The target is a putative D-alanyl-D-alanine carboxypeptidase from Prokaryotic dsDNA virus sp.

Target sequence: MPKRQAELEKLRDPFYSAIKWMIFLIEKEGLPLTVFETYRGADRQNYLKEKGLSNAGASQSPHNYGLAADFILDTDKCDVRKREWPEGSGVFYPDAWDYDSKEGKHAFIRLGEIAKSLGLVWGGDWKSLKDYPHVEMPEWRKNI

Starting nanobody, numbered sequentially rather than by an antibody scheme: EVQLVESGGGLVQAGGSLRLSCVASGITIENQPLAWYRQPPGNERDWVATIIDSHTFYADSVKGRFTVSRDNAKNTLYLQMNSLEPEDTATYYCWDVTNLIWGQGTLVTVSS

Predicted structure:
Amino acid sequence: MPKRQAELEKLRDPFYSAIKWMIFLIEKEGLPLTVFETYRGADRQNYLKEKGLSNAGASQSPHNYGLAADFILDTDKCDVRKREWPEGSGVFYPDAWDYDSKEGKHAFIRLGEIAKSLGLVWGGDWKSLKDYPHVEMPEWRKNI
Amino acid sequence: EVQLVESGGGLVQAGGSLRLSCVASGITIENQPLAWYRQPPGNERDWVATIIDSHTFYADSVKGRFTVSRDNAKNTLYLQMNSLEPEDTATYYCWDVTNLIWGQGTLVTVSS
């Protein structure tokens, strides 16, 4: 399984600077969010596509260029629904992607508002294939 | 107490230019993320531009025409608006992203 990376050091400026400010503002407001993924290499991108967890192949995602970051719920700090994983296992975990819970919805909405005030694109605003954890550099294809 | 005071709005003909100022007090603006928003008559506030450190971000509708900058010595944020269009008519607000503070706004009217 290709390694998931949550470090900021492979993010490219000016996106890197904006994400540092997002993390500061998230902490200042006390939002129950944490960074899940930043840079994504080609092997991991292709793996996620093969598993149906991404619609993009290698070099087709802003994550591949350090121009996107995903934030998820810190489930130790908020009430969320539980999700069976693996499917059929009878084992349930708090759902870090739970946009439908009261606290999850609030956190992801605030994530989007912070991102937009810093000039970034929030995946929750997309008309189709909404991606509530996702933040990216606007017009990232023009900046690669 | 943090305060933001916008100025420089007025009536200008299409194709003209205008420079808005936002003077901050109660904070030092150096290194703070600051933004310009605008509210067209009868509409919601729209994001215009943001400055973070030395980096600038612009809405598609103003790219190439508007420039955000700051003068740390004067604790002032600027918006230089060139090639103005009637669709730029709005009340312009500066926004302190960190403290969640709006200015009072300054009205820009662009006539045909």

Every structure and binding outcome here comes from computation, not from experiment.

## Round 1: P33I and F57V

Is the variant with P33I and F57V predicted to bind more strongly than the starting design? No, far more weakly, so the start remains the working design.

The binder's P33, in CDR1, rests against target W21 and L118, while its F57, in CDR2, covers target P14, G119 and M137. The variant cannot be placed reliably on the target. Losing either proline's rigidity or phenylalanine's broad ring could be responsible.

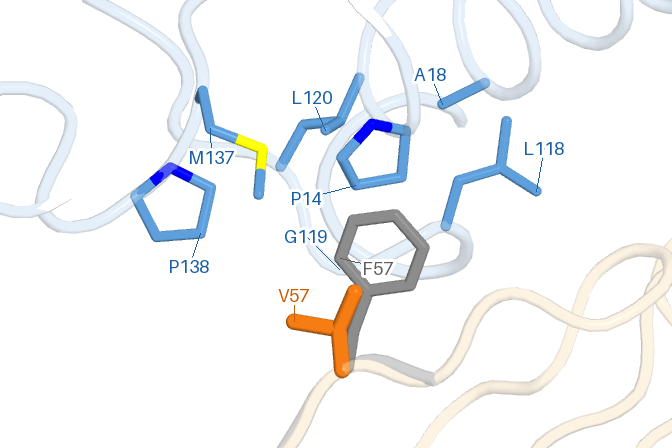
F57V laid onto the earlier pose, with the old side chain gray, the new one orange, and target residues including P14, G119 and M137 blue. In every panel, a dashed line is a polar contact in that particular model; only those that persist from model to model count as bonds in the text.

## Round 2: N31T and P33I

Would passing over N31T with P33I mean missing a better binder? No, predicted binding declines sharply, and both are left behind.

The binder's N31, in CDR1, only grazes target W21, and no dependable pose emerges after the change. Suspicion falls on P33I, shared with the previous round, though neither variant isolates it.

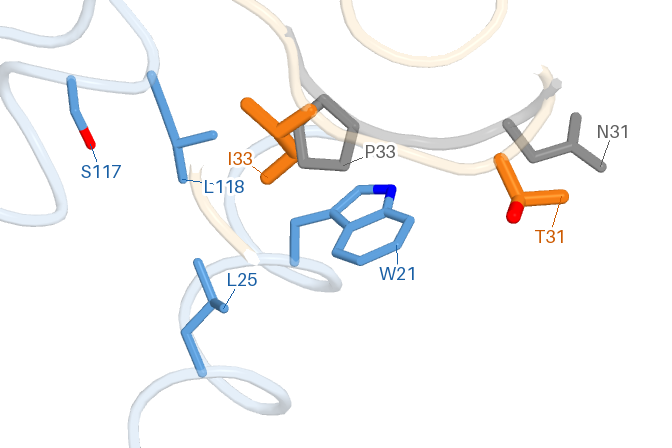
P33I and N31T overlaid on the earlier pose, near target W21, L25 and L118.

## Round 3: V97A

Is V97A better, worse or a tie? Worse, by the prediction, so valine stays.

The binder's V97, in CDR3, lightly brushes target L25, S117 and L118. With alanine, the binding position becomes uncertain. Valine may help shield this largely nonpolar patch, but such faint contacts do not fully explain the decline.

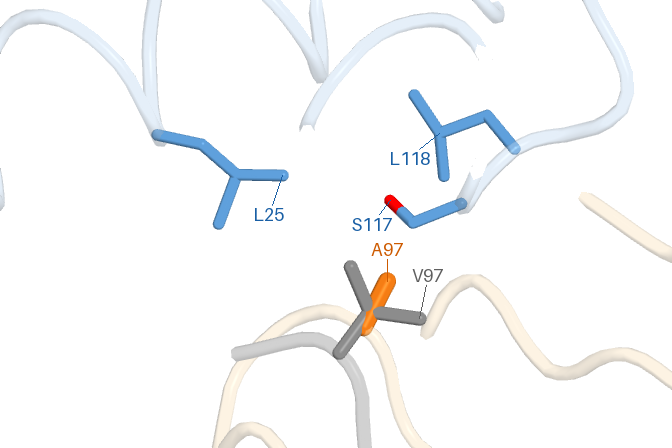
V97A beside target L25, S117 and L118.

## Round 4: P33I, D53S and H55L

Do P33I, D53S and H55L make binding tighter, looser or the same? Far looser in the model, and none is kept.

In the binder's CDR2, D53 skims target S17 and H55 leans on target P14. Like the earlier variants carrying P33I, this one has no trustworthy pose, so it says little about the CDR2 mutations themselves.

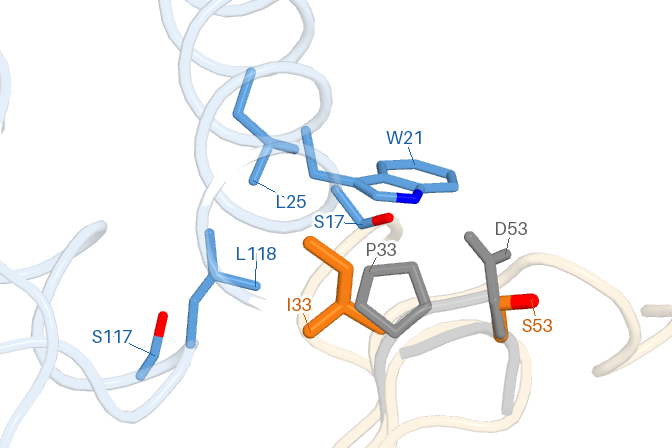
P33I and D53S laid onto the earlier pose, near target S17, W21 and L118.

## Round 5: I52D

Is the I52D variant a stronger binder than the working design? No, it is predicted to be much weaker and is set aside.

The binder's I52, in CDR2, nestles against target A18, W21 and L118. The aspartate variant finds no clear fit, probably because burying a charge among these hydrophobic residues strips it of water without offering a partner.

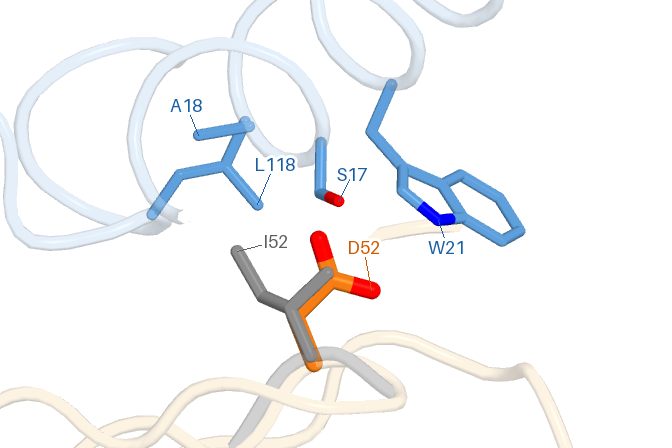
I52D overlaid on the earlier pose, facing target A18, W21 and L118.

## Round 6: F57K

Would dropping F57K cost us a better binder? No, computed binding falls steeply, so it goes.

Lysine replaces the ring lying against target P14, G119 and M137, and the complex is no longer modelled with confidence. This mutation stands alone, so position 57 clearly matters. A flexible, charged chain is likely a poor substitute for a flat hydrophobic face.

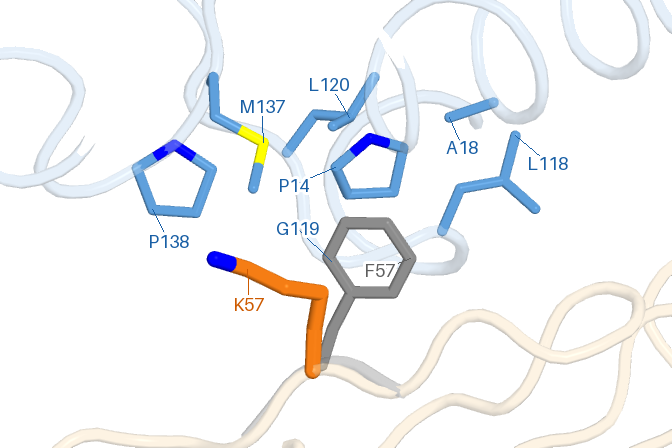
F57K laid onto the earlier pose, near target P14, G119 and M137.

## Round 7: V97I

Which describes V97I: better, worse or tied? Predicted binding is about tied, and the working design keeps valine.

Isoleucine turns a light touch on target S117 and L118 into closer packing, yet brings no clear gain. Together with V97A, this suggests that valine already supplies enough bulk here.

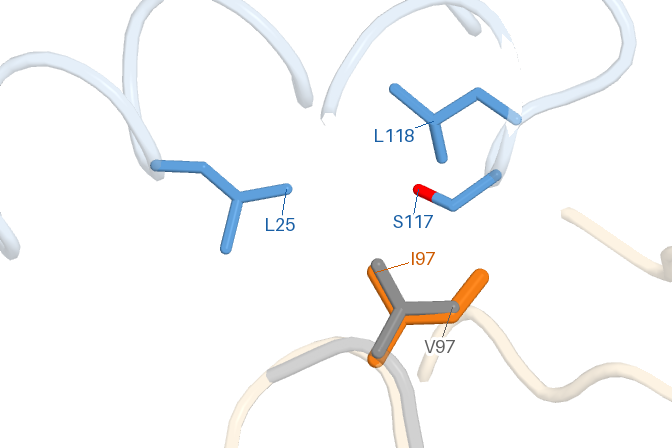
V97I beside target L25, S117 and L118.

## Round 8: T50G and F57Y

What is the verdict on T50G with F57Y: tighter, looser or the same? Predicted binding is far looser, and neither carries forward.

The binder's T50, in CDR2, hydrogen-bonds to the backbone of target S117 and sits against L118. Glycine has no side chain to offer, while tyrosine adds a polar hydroxyl to the ring at binder position 57. With no reliable pose, either change could be to blame.

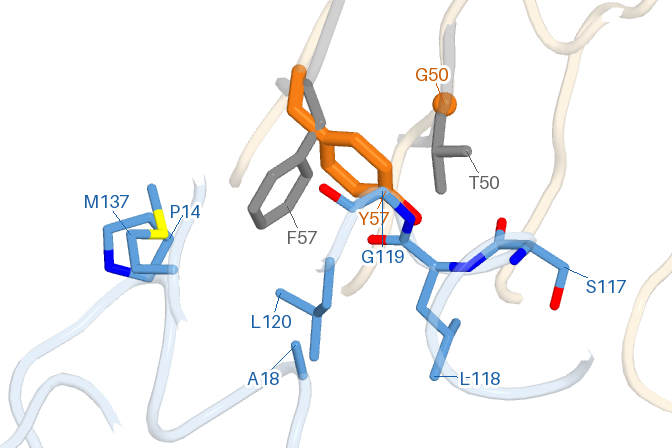
F57Y and T50G overlaid on the earlier pose, near target P14, S117, L118 and M137.

## Round 9: T98V and L100R

Do T98V and L100R give a stronger binder than the working design? Yes, a far stronger one in the prediction, and it becomes the working design.

Both sit in CDR3. The binder's T98 makes a backbone hydrogen bond to target K28, whereas V98 packs against target W21, L25 and K28. Swapping a hydroxyl for a methyl plausibly suits this greasy stretch of helix, which includes the lysine's hydrocarbon stem.

The binder's L100 has no lasting contact, but R100 forms a salt bridge with target E29, despite lying near the like charge of target R110. The gain cannot be assigned to either mutation alone.

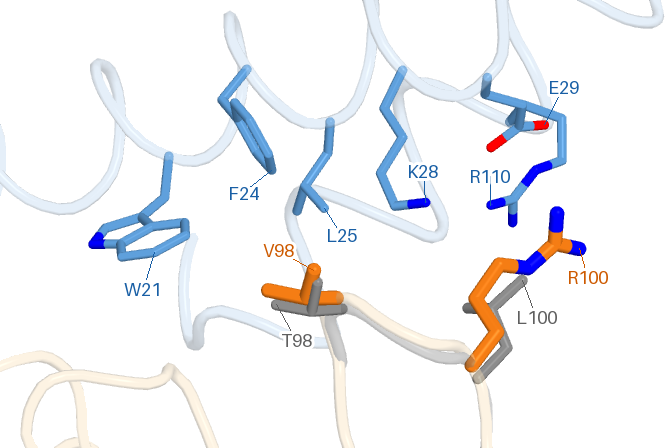
T98V and L100R with target W21, L25, K28, E29 and R110.

## Round 10: I52T and F57I

If we skip I52T with F57I, do we miss a better binder? No, modelled binding drops heavily, and the pair is discarded.

The binder's I52 lies against target A18 and L118, but T52 meets W21 instead. Its I57 keeps target P14 while losing G119 and M137. Binder V97 settles against target S117, which apparently cannot make up for the thinner hydrophobic cover from CDR2.

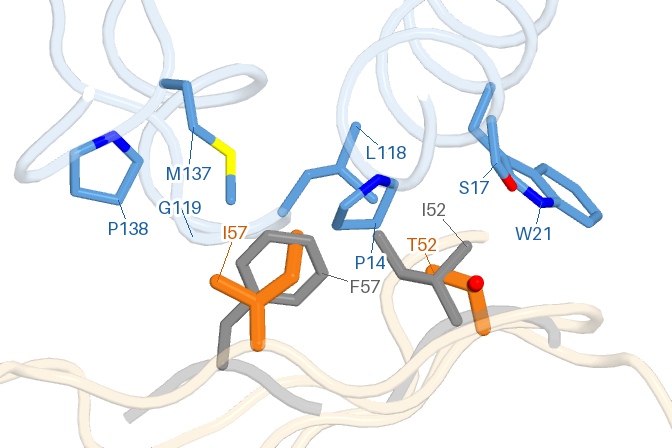
F57I and I52T among target P14, W21, L118, G119 and M137.

## Round 11: H55Y

Does H55Y come out better, worse or level? Better in predicted binding, and it joins the working design.

Histidine at binder position 55 rests only on target P14. Tyrosine keeps that contact and extends to target D13 and S17, so its larger ring probably helps by covering more of the start of this helix.

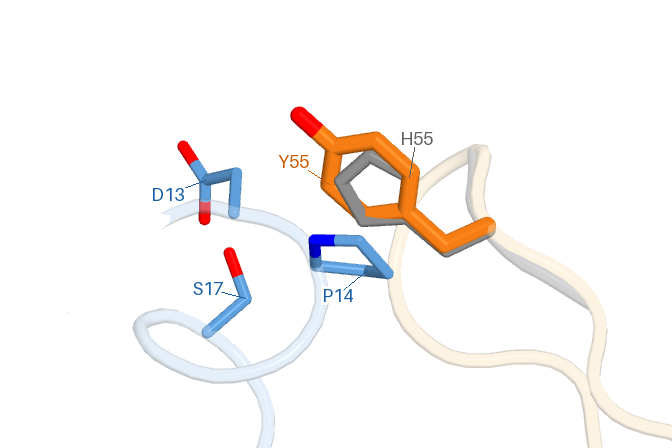
H55Y against target D13, P14 and S17.

## Round 12: P33R and Y55W

Is binding tighter, looser or unchanged with P33R and Y55W? The computed result is far looser, so the working design stands.

Arginine brings a long, charged chain to where proline meets target W21 and L118. Tryptophan enlarges the ring beside target D13, P14 and S17. The variant's placement is uncertain, and the two effects cannot be separated.

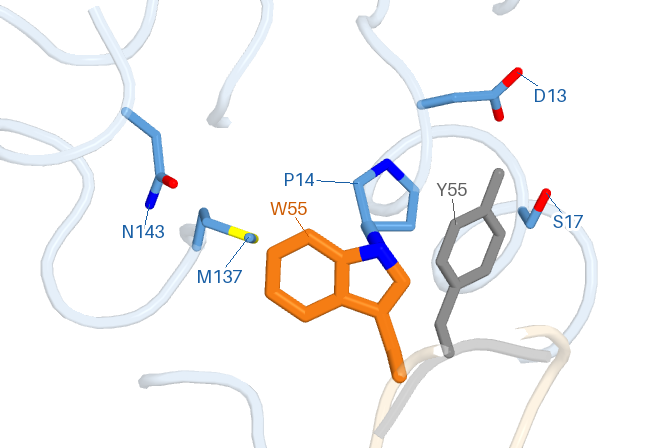
Y55W near target D13, P14 and S17.

## Round 13: D53T and F57N

Does the variant with D53T and F57N bind more strongly than the working design? No, it is predicted to bind far more weakly and is not kept.

The binder's D53 makes only glancing contact with target S17 and W21, whereas its F57 is well packed. No convincing pose results. Given F57K, trading the ring for a polar side chain is the likelier cause.

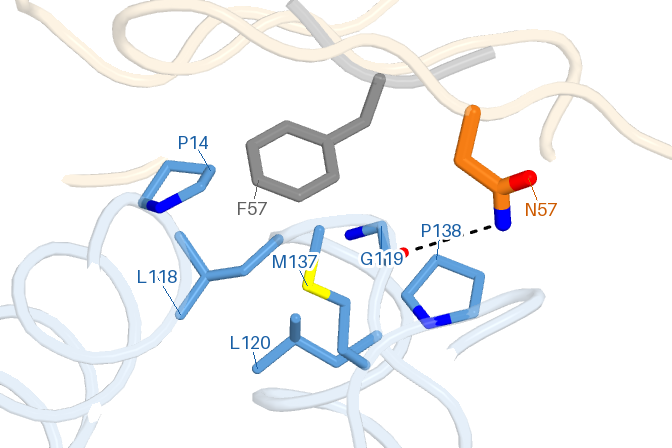
F57N near target P14, G119 and M137.

## Round 14: I52E, D53L and Y55H

Would leaving out I52E, D53L and Y55H mean overlooking a better binder? No, expected binding is much poorer, and all three are dropped.

Glutamate puts a charge beside target A18 and L118, echoing I52D, and histidine undoes the earlier gain at binder position 55. The variant has no well-defined pose, and any effect of D53L is hidden among the others.

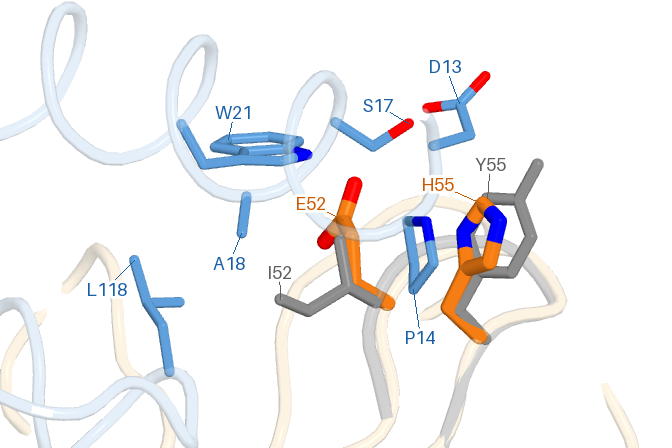
I52E and Y55H laid onto the earlier pose, near target P14, A18, W21 and L118.

## Round 15: Y55F, V97A and V98A

How would you tag Y55F, V97A and V98A together: better, worse or a tie? The prediction is worse, and the working design is unchanged.

The binder's F55 holds target D13 and P14 but loses S17, while its A97 retains valine's faint contacts. Its A98 keeps target W21 and makes a backbone hydrogen bond to K28, but no longer packs against L25 or K28.

Contacts also shift elsewhere. Binder T50 moves its hydrogen bond from the backbone of target S117 to that of L118, binder Y37 bonds to the backbone of target K116, and binder W47 reaches target P138. Binder I52 loses target L118, and binder K63 loses its salt bridge to target E139. The smaller side chains seem to let the nanobody settle differently, with the new contacts failing to repay those lost.

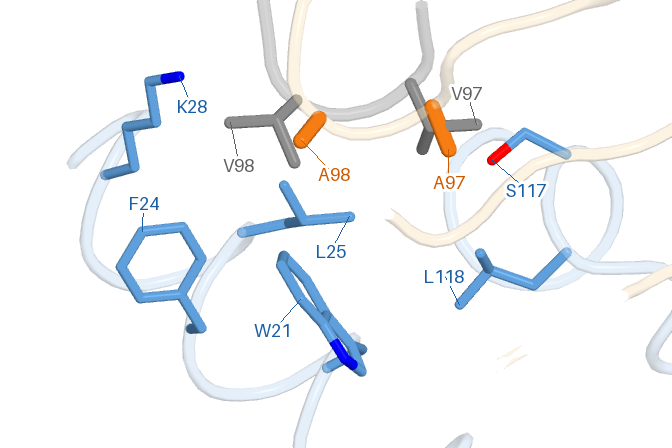
V98A and V97A with target W21, L25, K28 and L118.

## Round 16: P33R

On its own, does P33R tighten binding, loosen it or leave it the same? It greatly loosens predicted binding, so proline stays.

The fit against target W21 and L118 gives way to an uncertain pose, showing that P33R is damaging without Y55W. Along with the isoleucine variants, this suggests that the site favors a compact residue, or that CDR1 relies on proline for its shape.

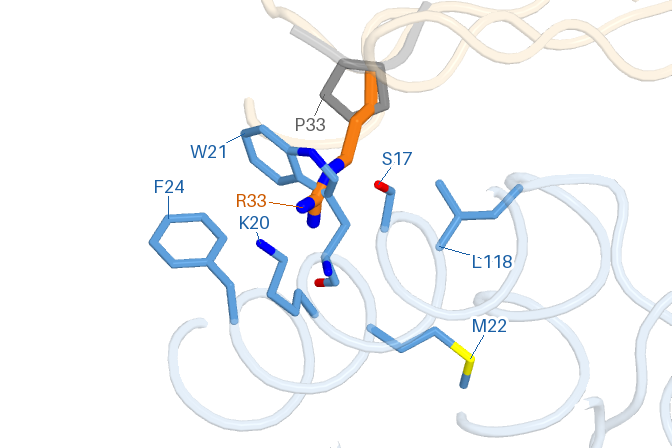
P33R overlaid on the earlier pose, near target K20, W21, F24 and L118.

## Round 17: N31D, L34M and I52F

Is the variant with N31D, L34M and I52F a stronger binder than the working design? Yes, it is predicted to be stronger, and all three carry forward.

The binder's F52 keeps isoleucine's contacts with target A18 and L118 and adds S17 and W21. Binder D53 gains a hydrogen bond to target W21, and binder F57 reaches target P138. In CDR1, D31 only skims target W21, as asparagine does, and M34, like leucine, makes no steady contact. The larger hydrophobic ring is the most plausible source of the gain, although no variant isolates it.

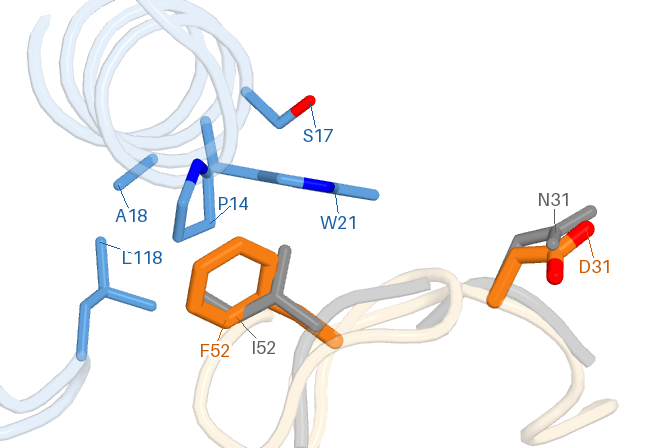
I52F and N31D with target S17, A18, W21 and L118.

## What the target asks of a binder

The best design overall comes from round 17 and is predicted to bind far better than the start. It carries N31D, L34M, I52F, H55Y, T98V and L100R, and its interface is modelled with confidence.

Final sequence: EVQLVESGGGLVQAGGSLRLSCVASGITIEDQPMAWYRQPPGNERDWVATIFDSYTFYADSVKGRFTVSRDNAKNTLYLQMNSLEPEDTATYYCWDVVNRIWGQGTLVTVSS

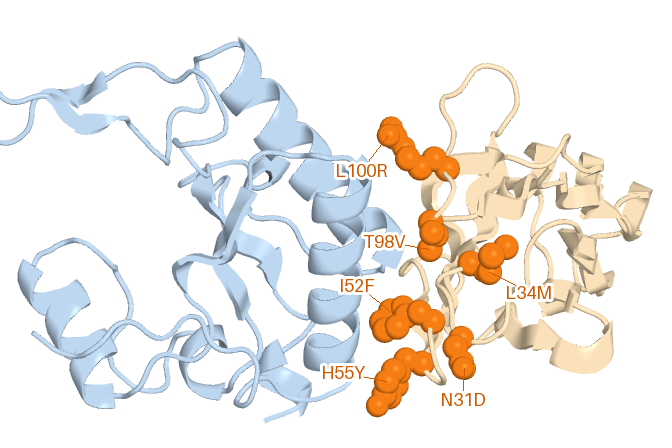
The whole final complex, with the target pale blue, the binder pale orange, and side chains that differ from the start as orange spheres.

The predictions favor broad hydrophobic cover around target W21 and L118, supplied by a compact proline at binder position 33 and a large nonpolar side chain at 52, phenylalanine in the best design. They also favor aromatic rings around target P14: tyrosine at binder position 55, and phenylalanine at 57, which extends to target G119, M137 and P138.

In CDR3, valine or isoleucine serves about equally at 97. The favored pairing beside it is valine at 98, against target L25 and K28, with arginine at 100, opposite target E29. Polar contacts complete the modelled interface, with binder T50 bonding to the backbone of target S117, binder D53 to target W21, and binder K63 pairing with target E139.

The predictions argue against charged side chains at binder positions 33, 52 and 57, and against trimming 97 to alanine. Less directly, the combined mutations discourage isoleucine at 33, glycine at 50, alanine at 98, and smaller or more polar residues at 52 and 57.